# Refining a minibinder against a WhiB family regulator

How does a small helical protein hold on to a surface crowded with charged and polar groups? The site on this WhiB family redox-sensing transcriptional regulator from Streptosporangium mixes aspartates, arginines and histidines with a few aromatic and aliphatic side chains. Burying polar groups costs them their water, so a binder has to offer replacement partners while also fitting the nonpolar patches between them.

Target sequence: MAIAAAIRTWHDDAECRGIDHYVFANDTEPLPDGRPRPPYDDEEAKRYCRRCPVRERCLKDALDRRDFHLTRGGLNSDELRAESRRRVRRAAAAR

Starting minibinder, 89 residues: SRERRLYRRLKRVVRDFLKSRVEQGLIKEFSENQVDIIASEALKALKNPKATSRFLEEVLKEVREKLGFKYNHIDVYSLVFSLKEVYRN

Each variant is made from the best design so far, called the template. All structures are computed, and the effects on binding are estimates that no experiment has tested.

At the start, binder helix 4 supplies most of the contacts, including salt bridges to target Asp27, Glu29 and Arg65. Helix 1 also reaches target Arg65, and helix 3 meets target Asp20 and Asp27.

## 1. I74F+S82A+E85K

With I74F+S82A+E85K, predicted binding moves downward. In the template, binder Ile74 nestles against target Trp10, His11, Cys16 and Arg72. Binder Ser82 hydrogen-bonds to target His69, which binder Glu85 only grazes. Phenylalanine may be too bulky, and alanine cannot keep the hydrogen bond, but the variant has no reliable bound model to separate these possibilities. The template stays.

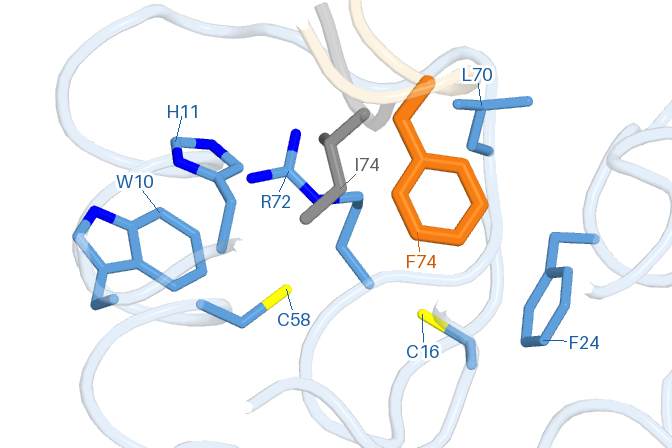
I74F is shown with the old side chain gray, the new one orange and target residues, including Trp10, His11, Cys16 and Arg72, blue. Only one of the repeated predictions is pictured each time, with dashes for its possible hydrogen bonds; the text follows the consensus of the predictions, so the two can differ.

## 2. T52V+N72Q+E85Q+R88N

Due to T52V+N72Q+E85Q+R88N, the modeled interaction is undermined. The template's Asn72 hydrogen-bonds to target His11, and its Arg88 pairs with target Glu29, while its Thr52 and Glu85 are peripheral. A short, neutral asparagine cannot replace that salt bridge, which may contribute, although the variant's placement is uncertain. The mutations are dropped.

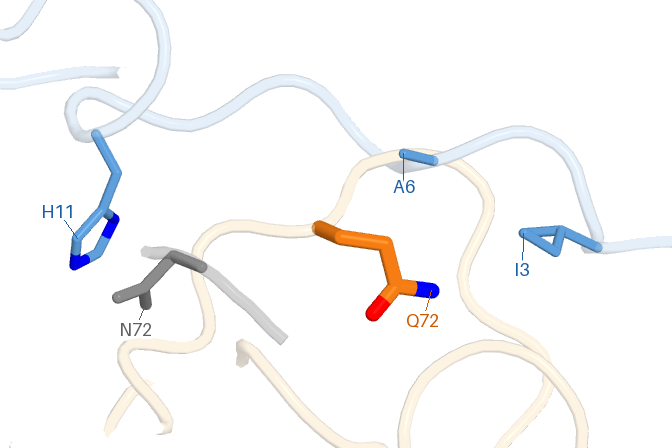
N72Q is shown near target Ile3, Ala6 and His11, with the variant superimposed on the template's pose.

## 3. L26N+S53P+D75S

Benchmarked against the template, L26N+S53P+D75S ranks lower for predicted binding and is set aside. Each mutation replaces a contact residue: binder Leu26 rests on target Thr9, binder Ser53 hydrogen-bonds to target Asp27, and binder Asp75 pairs with target Arg65. Proline has neither a hydroxyl nor a backbone NH, and serine has no charge to offer arginine. Without a dependable model of the complex, no single loss can be blamed.

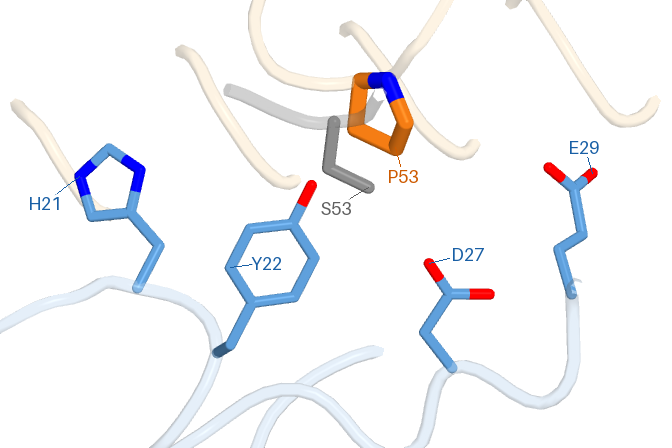
S53P appears with target His21, Tyr22, Asp27 and Glu29.

## 4. S20G+K66E+I74P+E85L

The binder with S20G+K66E+I74P+E85L is a weaker predicted hit than the template, which is retained. Glycine removes the hydroxyl through which binder Ser20 can bond to target Arg65, and proline replaces the well-packed binder Ile74. Both newcomers tend to destabilize helices, so the fold may suffer along with the contacts. How this variant would dock is unresolved.

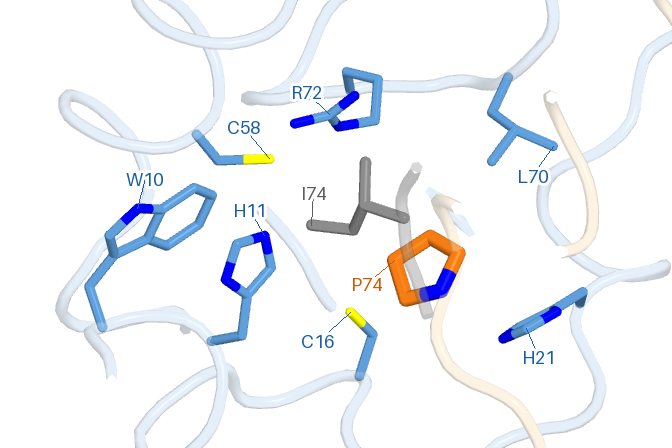
I74P is drawn among target residues including Trp10, His11, Cys16 and Arg72.

## 5. E57N+E65L+L67V

For E57N+E65L+L67V, predicted binding shows no clear shift. These positions lie in binder helix 3, where Glu57 only brushes target His21, and none of the new side chains makes a lasting contact. Their small role at this interface probably explains why even removing charges matters little. The template is unchanged.

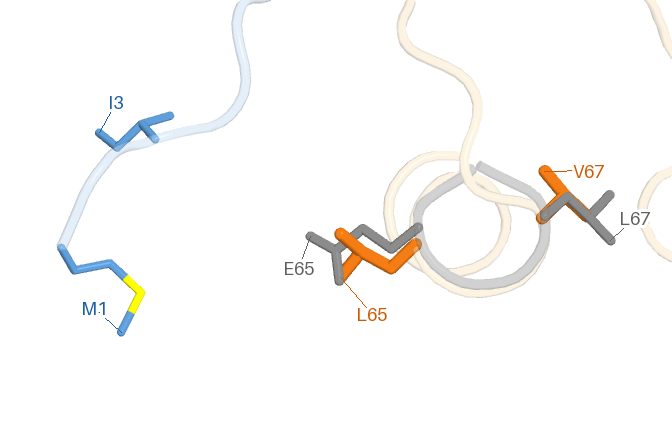
E65L+L67V is shown with target Met1 and Ile3.

## 6. H73S

H73S is predicted to undermine the interaction and is not kept. Binder His73, at the start of helix 4, lies against target His11, Cys16 and Arg17. With serine there, no convincing bound arrangement emerges. This lone mutation ties the loss to one position, plausibly because a small hydroxyl side chain cannot cover the surface that the imidazole ring does.

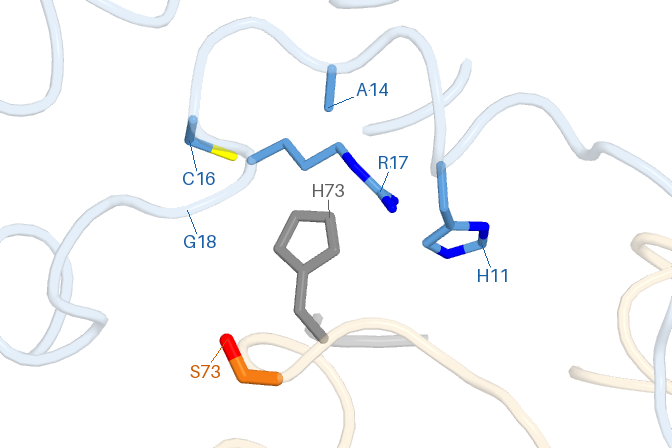
H73S appears beside target His11, Ala14, Cys16, Arg17 and Gly18.

## 7. Q24K+H73T+S78R+V80H

Compared with the template, Q24K+H73T+S78R+V80H ranks lower for computed binding and is discarded. It again removes the ring of binder His73, and it replaces binder Ser78, a hydrogen-bond partner of target Asp67. Arginine could pair with aspartate in principle, but may be too long for a space that suits serine. The bound geometry is too uncertain to check either idea.

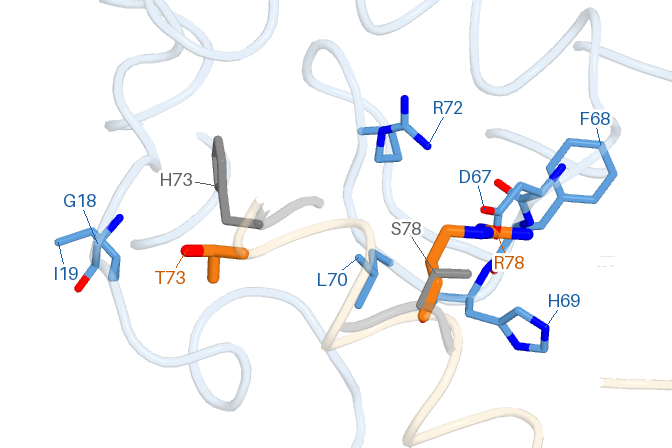
H73T+S78R is overlaid on the template's pose, near target residues including Ile19, Asp67 and His69.

## 8. T52S+L67Q+N72S+E85V

The binder with T52S+L67Q+N72S+E85V is predicted to be a comparable hit to the template, which stays. Binder Ser72 still touches target His11 but lacks the asparagine's hydrogen bond, and binder Val85 makes no lasting contact. Binder Arg88 gains packing against target Glu29. The bond from position 72 thus seems dispensable, unless the other changes offset its loss.

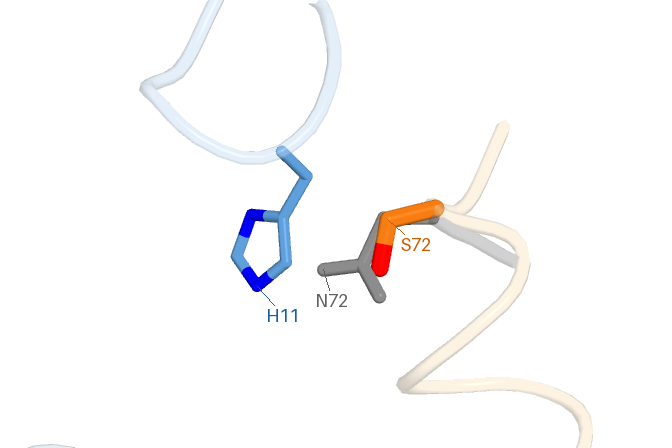
N72S is shown next to target His11.

## 9. Q24N

With Q24N, predicted binding moves upward, and this variant becomes the template. Gln24, in binder helix 1, lightly touches target His11, Asp61 and Arg65. Asparagine keeps the amide on a chain one methylene shorter and makes similarly faint contacts with target Thr9, Asp61 and Arg65. These contacts do not explain the gain.

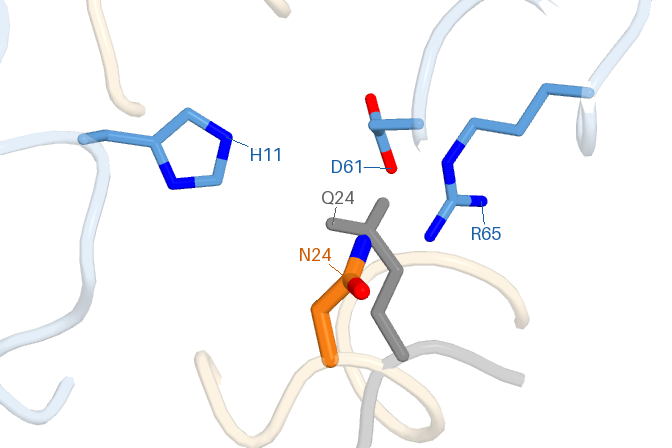
Q24N is drawn with target His11, Asp61 and Arg65.

## 10. D16R+R21N+D75E+Y77L

Due to D16R+R21N+D75E+Y77L, the modeled interaction is greatly reinforced, and the whole set is carried forward. In the template, binder Asp75 merely skims target His11. The longer glutamate hydrogen-bonds to that histidine and forms a salt bridge with target Arg65, despite approaching the like charge of target Asp61. Binder Leu77 keeps the tyrosine's packing against target His21, Tyr22 and Leu70, giving up Ala25.

Binder positions 16 and 21 make no steady contact before or after, but binder Asn24 now hydrogen-bonds to target Arg57 and Asp61, while helix 3 loses bonds to target His21, Asp27 and Glu29. Better polar pairing around the target helix bearing Arg65 may outweigh those losses, though no mutation can be credited alone.

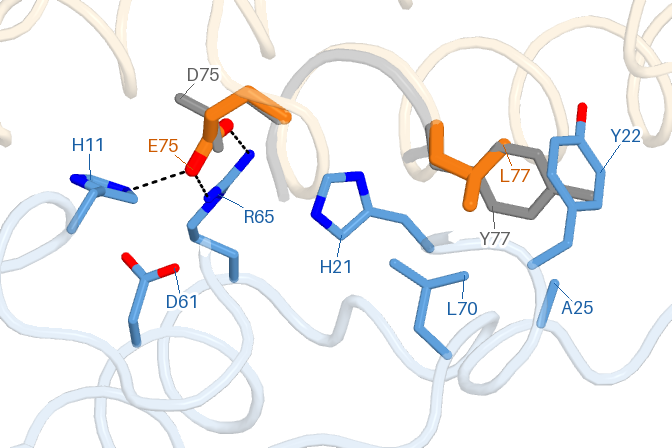
Y77L+D75E is shown with target residues including His11, His21, Tyr22, Asp61, Arg65 and Leu70.

## 11. L26F+I74R+F81A

Benchmarked against the new template, L26F+I74R+F81A ranks far lower for predicted binding and is rejected. The template's Leu26 contacts target Thr9 and His11, its Ile74 now sits against target Leu70 and Arg72, and its Phe81 spreads over target Tyr22, Ala25, Asp27, His69 and Leu70. Arginine could bring positive charge close to target Arg72, while alanine strips away a broad nonpolar surface. Both explanations are tentative, since the variant cannot be placed reliably.

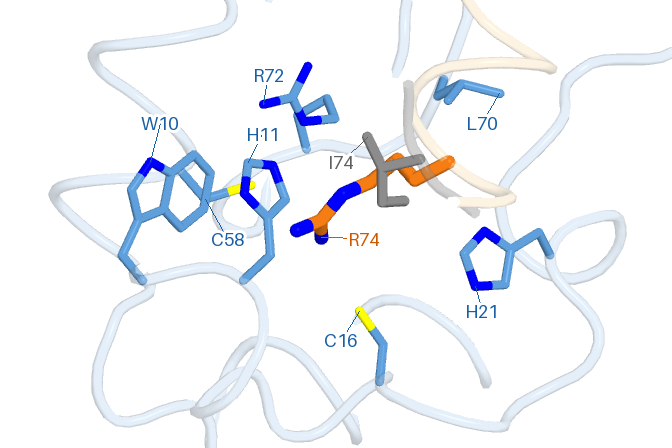
I74R appears among target residues including Trp10, Cys16, Leu70 and Arg72.

## 12. I74L

The binder with I74L is a comparable hit to the template in the predictions. Leucine keeps contact with target Leu70 but not Arg72. Elsewhere, binder Phe17 gains packing against target Arg65, and binder Glu75 loses its bond to target His11. A similar-sized aliphatic residue appears acceptable here, but the template keeps Ile74.

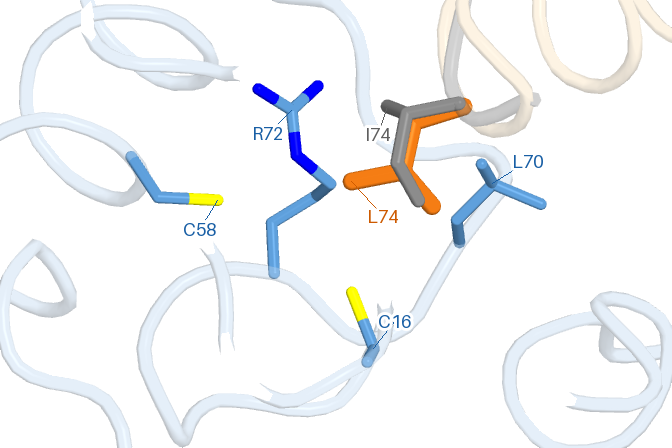
I74L is drawn with target Cys16, Cys58, Leu70 and Arg72.

## 13. E85S

With E85S, computed binding stays about level, so the template stands. Binder Glu85 by now packs against target His69 and hydrogen-bonds to it, whereas serine hardly reaches it. A visible hydrogen bond need not add much, perhaps because water serves both partners nearly as well.

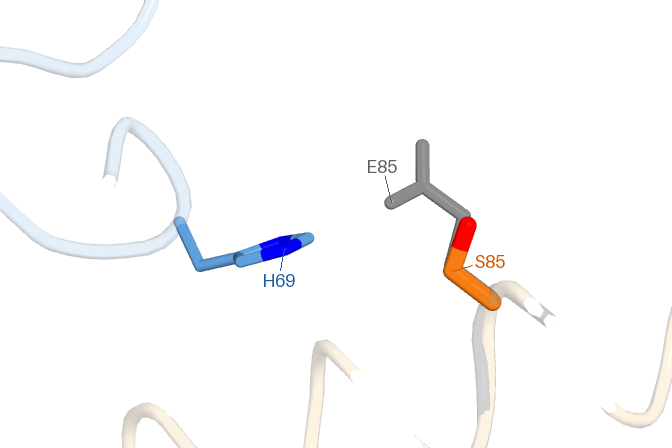
E85S is shown beside target His69.

## 14. V13I+S20V+F81L

V13I+S20V+F81L reinforces the predicted interaction and gives the next template. At binder position 20, valine trades serine's hydrogen bond to target Arg65 for packing across target Asp64 and Arg65; even charged residues have carbon atoms to rest against. Binder Leu81 retains only target His69 from the phenylalanine's broad footprint, and binder position 13 remains out of contact.

Binder Arg16 also settles against target Arg65 and bonds to its backbone, although it nears the positive target Arg66. Meanwhile, binder Asn24 and Leu26 lose packing against target His11, and binder Ser53 loses a backbone bond to target Tyr22. A better fit along helix 1 may account for the gain, but the mutations are not tested separately.

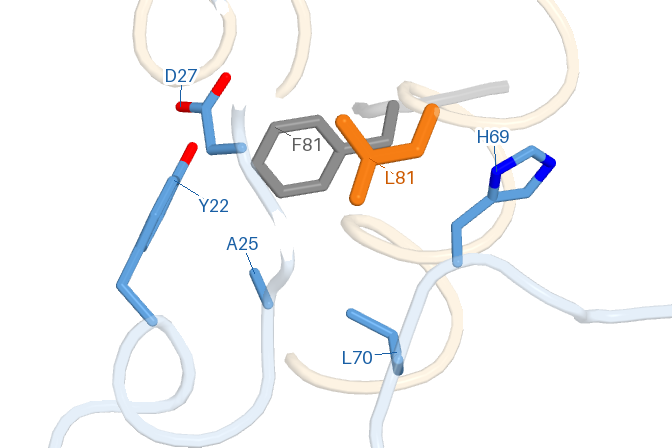
F81L appears with target Tyr22, Ala25, Asp27, His69 and Leu70.

## 15. V22K+N72F+I74L

Set against the template, V22K+N72F+I74L ranks lower for modeled binding and is not adopted. Binder Phe72 adds target Ala14 to the existing His11 contact. Binder Leu74 leaves target Arg72 and lies against Cys16, His21, Phe24 and Leu70, while binder position 22 stays off the interface. The wider packing does not explain the decline. Since I74L alone was neutral on the previous template, suspicion falls on the other mutations or the combination.

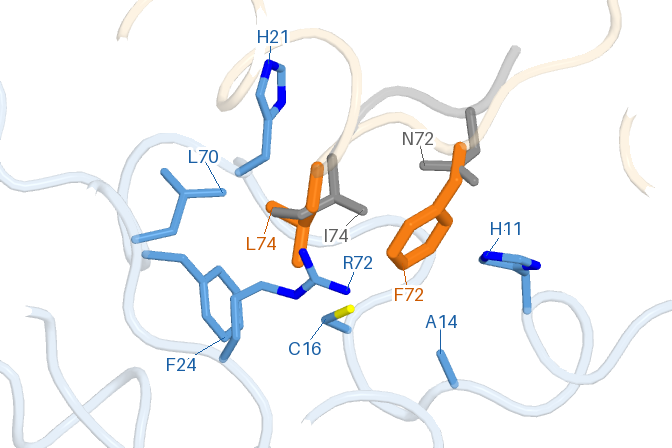
I74L+N72F is shown with target residues including His11, Ala14, Cys16, Phe24 and Leu70.

## 16. R16K+V20I+N24V+E75D

The binder with R16K+V20I+N24V+E75D is a far weaker predicted hit than the template, which is kept. Binder Lys16, Ile20 and Asp75 all still engage target Arg65, although packing against target Arg66 and Asp64 is lost, as is a bond from binder Asn21 to target Arg65. The sharpest chemical change is at binder position 24, where valine cannot reproduce the amide's hydrogen bonds to target Arg57 and Asp61. That loss is a likely contributor, though it is not isolated.

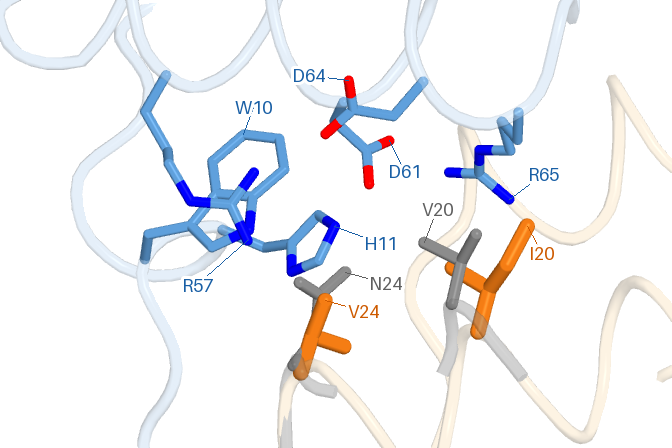
N24V+V20I is drawn with target Trp10, His11, Arg57, Asp61, Asp64 and Arg65.

## 17. R16K+E23L+L77A+L81V

With R16K+E23L+L77A+L81V, predicted binding moves sharply downward, and the template stays. Binder Ala77 no longer reaches target Tyr22, while binder Val81 still meets target His69. Along helix 1, Lys16 only grazes target Arg65, Phe17 loses that same partner, Val20 leaves target Asp64, and Asn24 loses its bond to target Arg57. Removing the like-charge pairing of binder Glu23 with target Asp64, and gaining a salt bridge from binder Lys70 to target Asp12, apparently cannot make up for the looser fit.

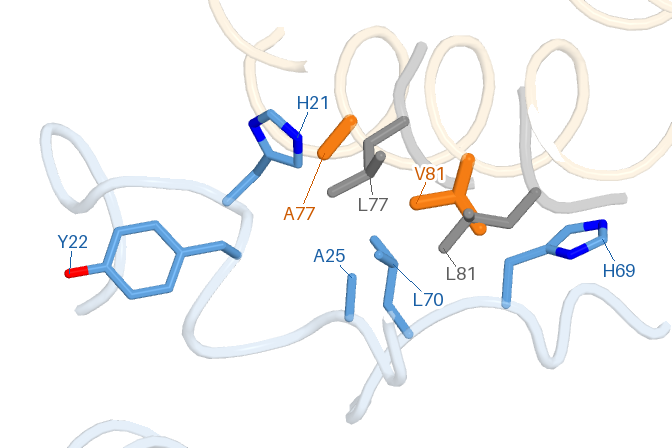
L77A+L81V appears with target His21, Tyr22, Ala25, His69 and Leu70.

## 18. N72F+I74L+L77Y

Due to N72F+I74L+L77Y, the computed interaction is undermined, and the mutations are left behind. Binder Phe72 and Leu74 again broaden the packing around target Cys16. Binder Tyr77 gains a hydrogen bond to target Asp27 but trades target Tyr22 for Ala25, and helix 3 loses contacts with target His21 and Tyr22. The larger ring may disturb that neighboring patch. However, variant 15 shares N72F+I74L and also declines, so tyrosine need not be the cause.

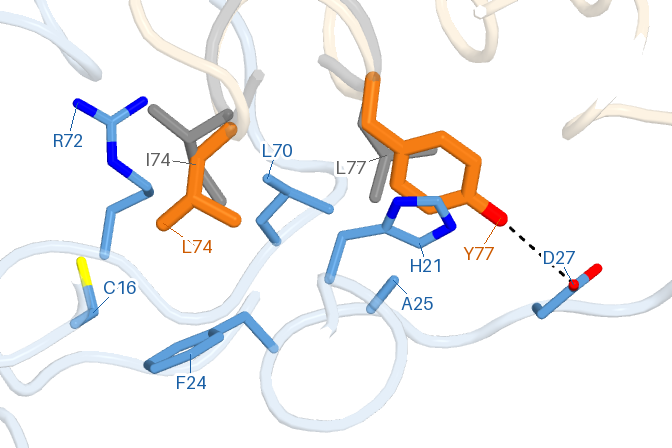
L77Y+I74L is shown with target residues including Cys16, His21, Ala25, Asp27 and Leu70.

## The resulting design

The best design overall is variant 14, which carries V13I+D16R+S20V+R21N+Q24N+D75E+Y77L+F81L. It ranks far above the starting minibinder for predicted binding, and its interface is modeled with confidence.

Final sequence: SRERRLYRRLKRIVRRFLKVNVENGLIKEFSENQVDIIASEALKALKNPKATSRFLEEVLKEVREKLGFKYNHIEVLSLVLSLKEVYRN

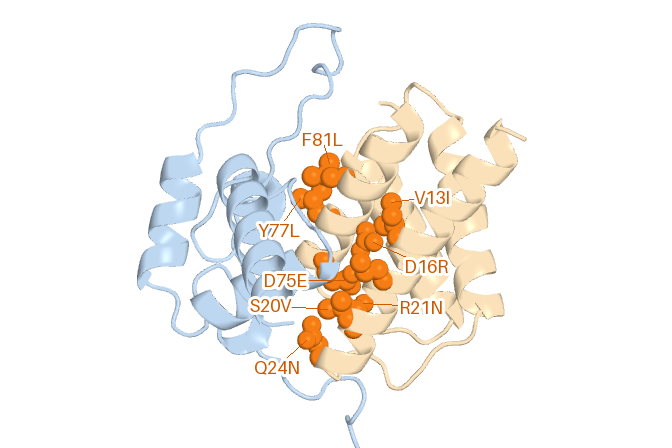
The final complex is shown with the target pale blue, the binder pale orange and the side chains that differ from the start as orange spheres.

## What this target wants from a binder

The predictions favor a binder that surrounds target Arg65 with both polar and nonpolar groups. Binder Glu75 supplies the opposite charge, Asn21 and Arg16 supply hydrogen bonds, and Phe17 and Val20 supply packing. Nearby, a short amide at binder position 24 can both accept and donate hydrogen bonds, which suits target Arg57 and Asp61. Of the retained mutations, only Q24N has its benefit shown in isolation.

Along helix 4, the favored design uses medium-sized aliphatic side chains: Ile74 against target Leu70 and Arg72, Leu77 against target His21, Tyr22 and Leu70, and Leu81 against target His69. Polar residues border them, with binder His73 on target His21, Ser78 bonded to target Asp67 and Lys84 paired with target Glu29. Binder Ser53, Arg54 and Glu57 cover target Tyr22 from helix 3. Binder position 85 is comparatively forgiving.

The predictions argue against shrinking binder His73 to serine. With less certainty, because the mutations come in groups, they also disfavor alanine at binder positions 77 and 81, valine at 24, phenylalanine at 72, and phenylalanine, proline or arginine at 74. Extra contacts alone are a poor guide: the models favor side chains whose size and polarity fit their own patch while leaving the network around target Arg65 intact.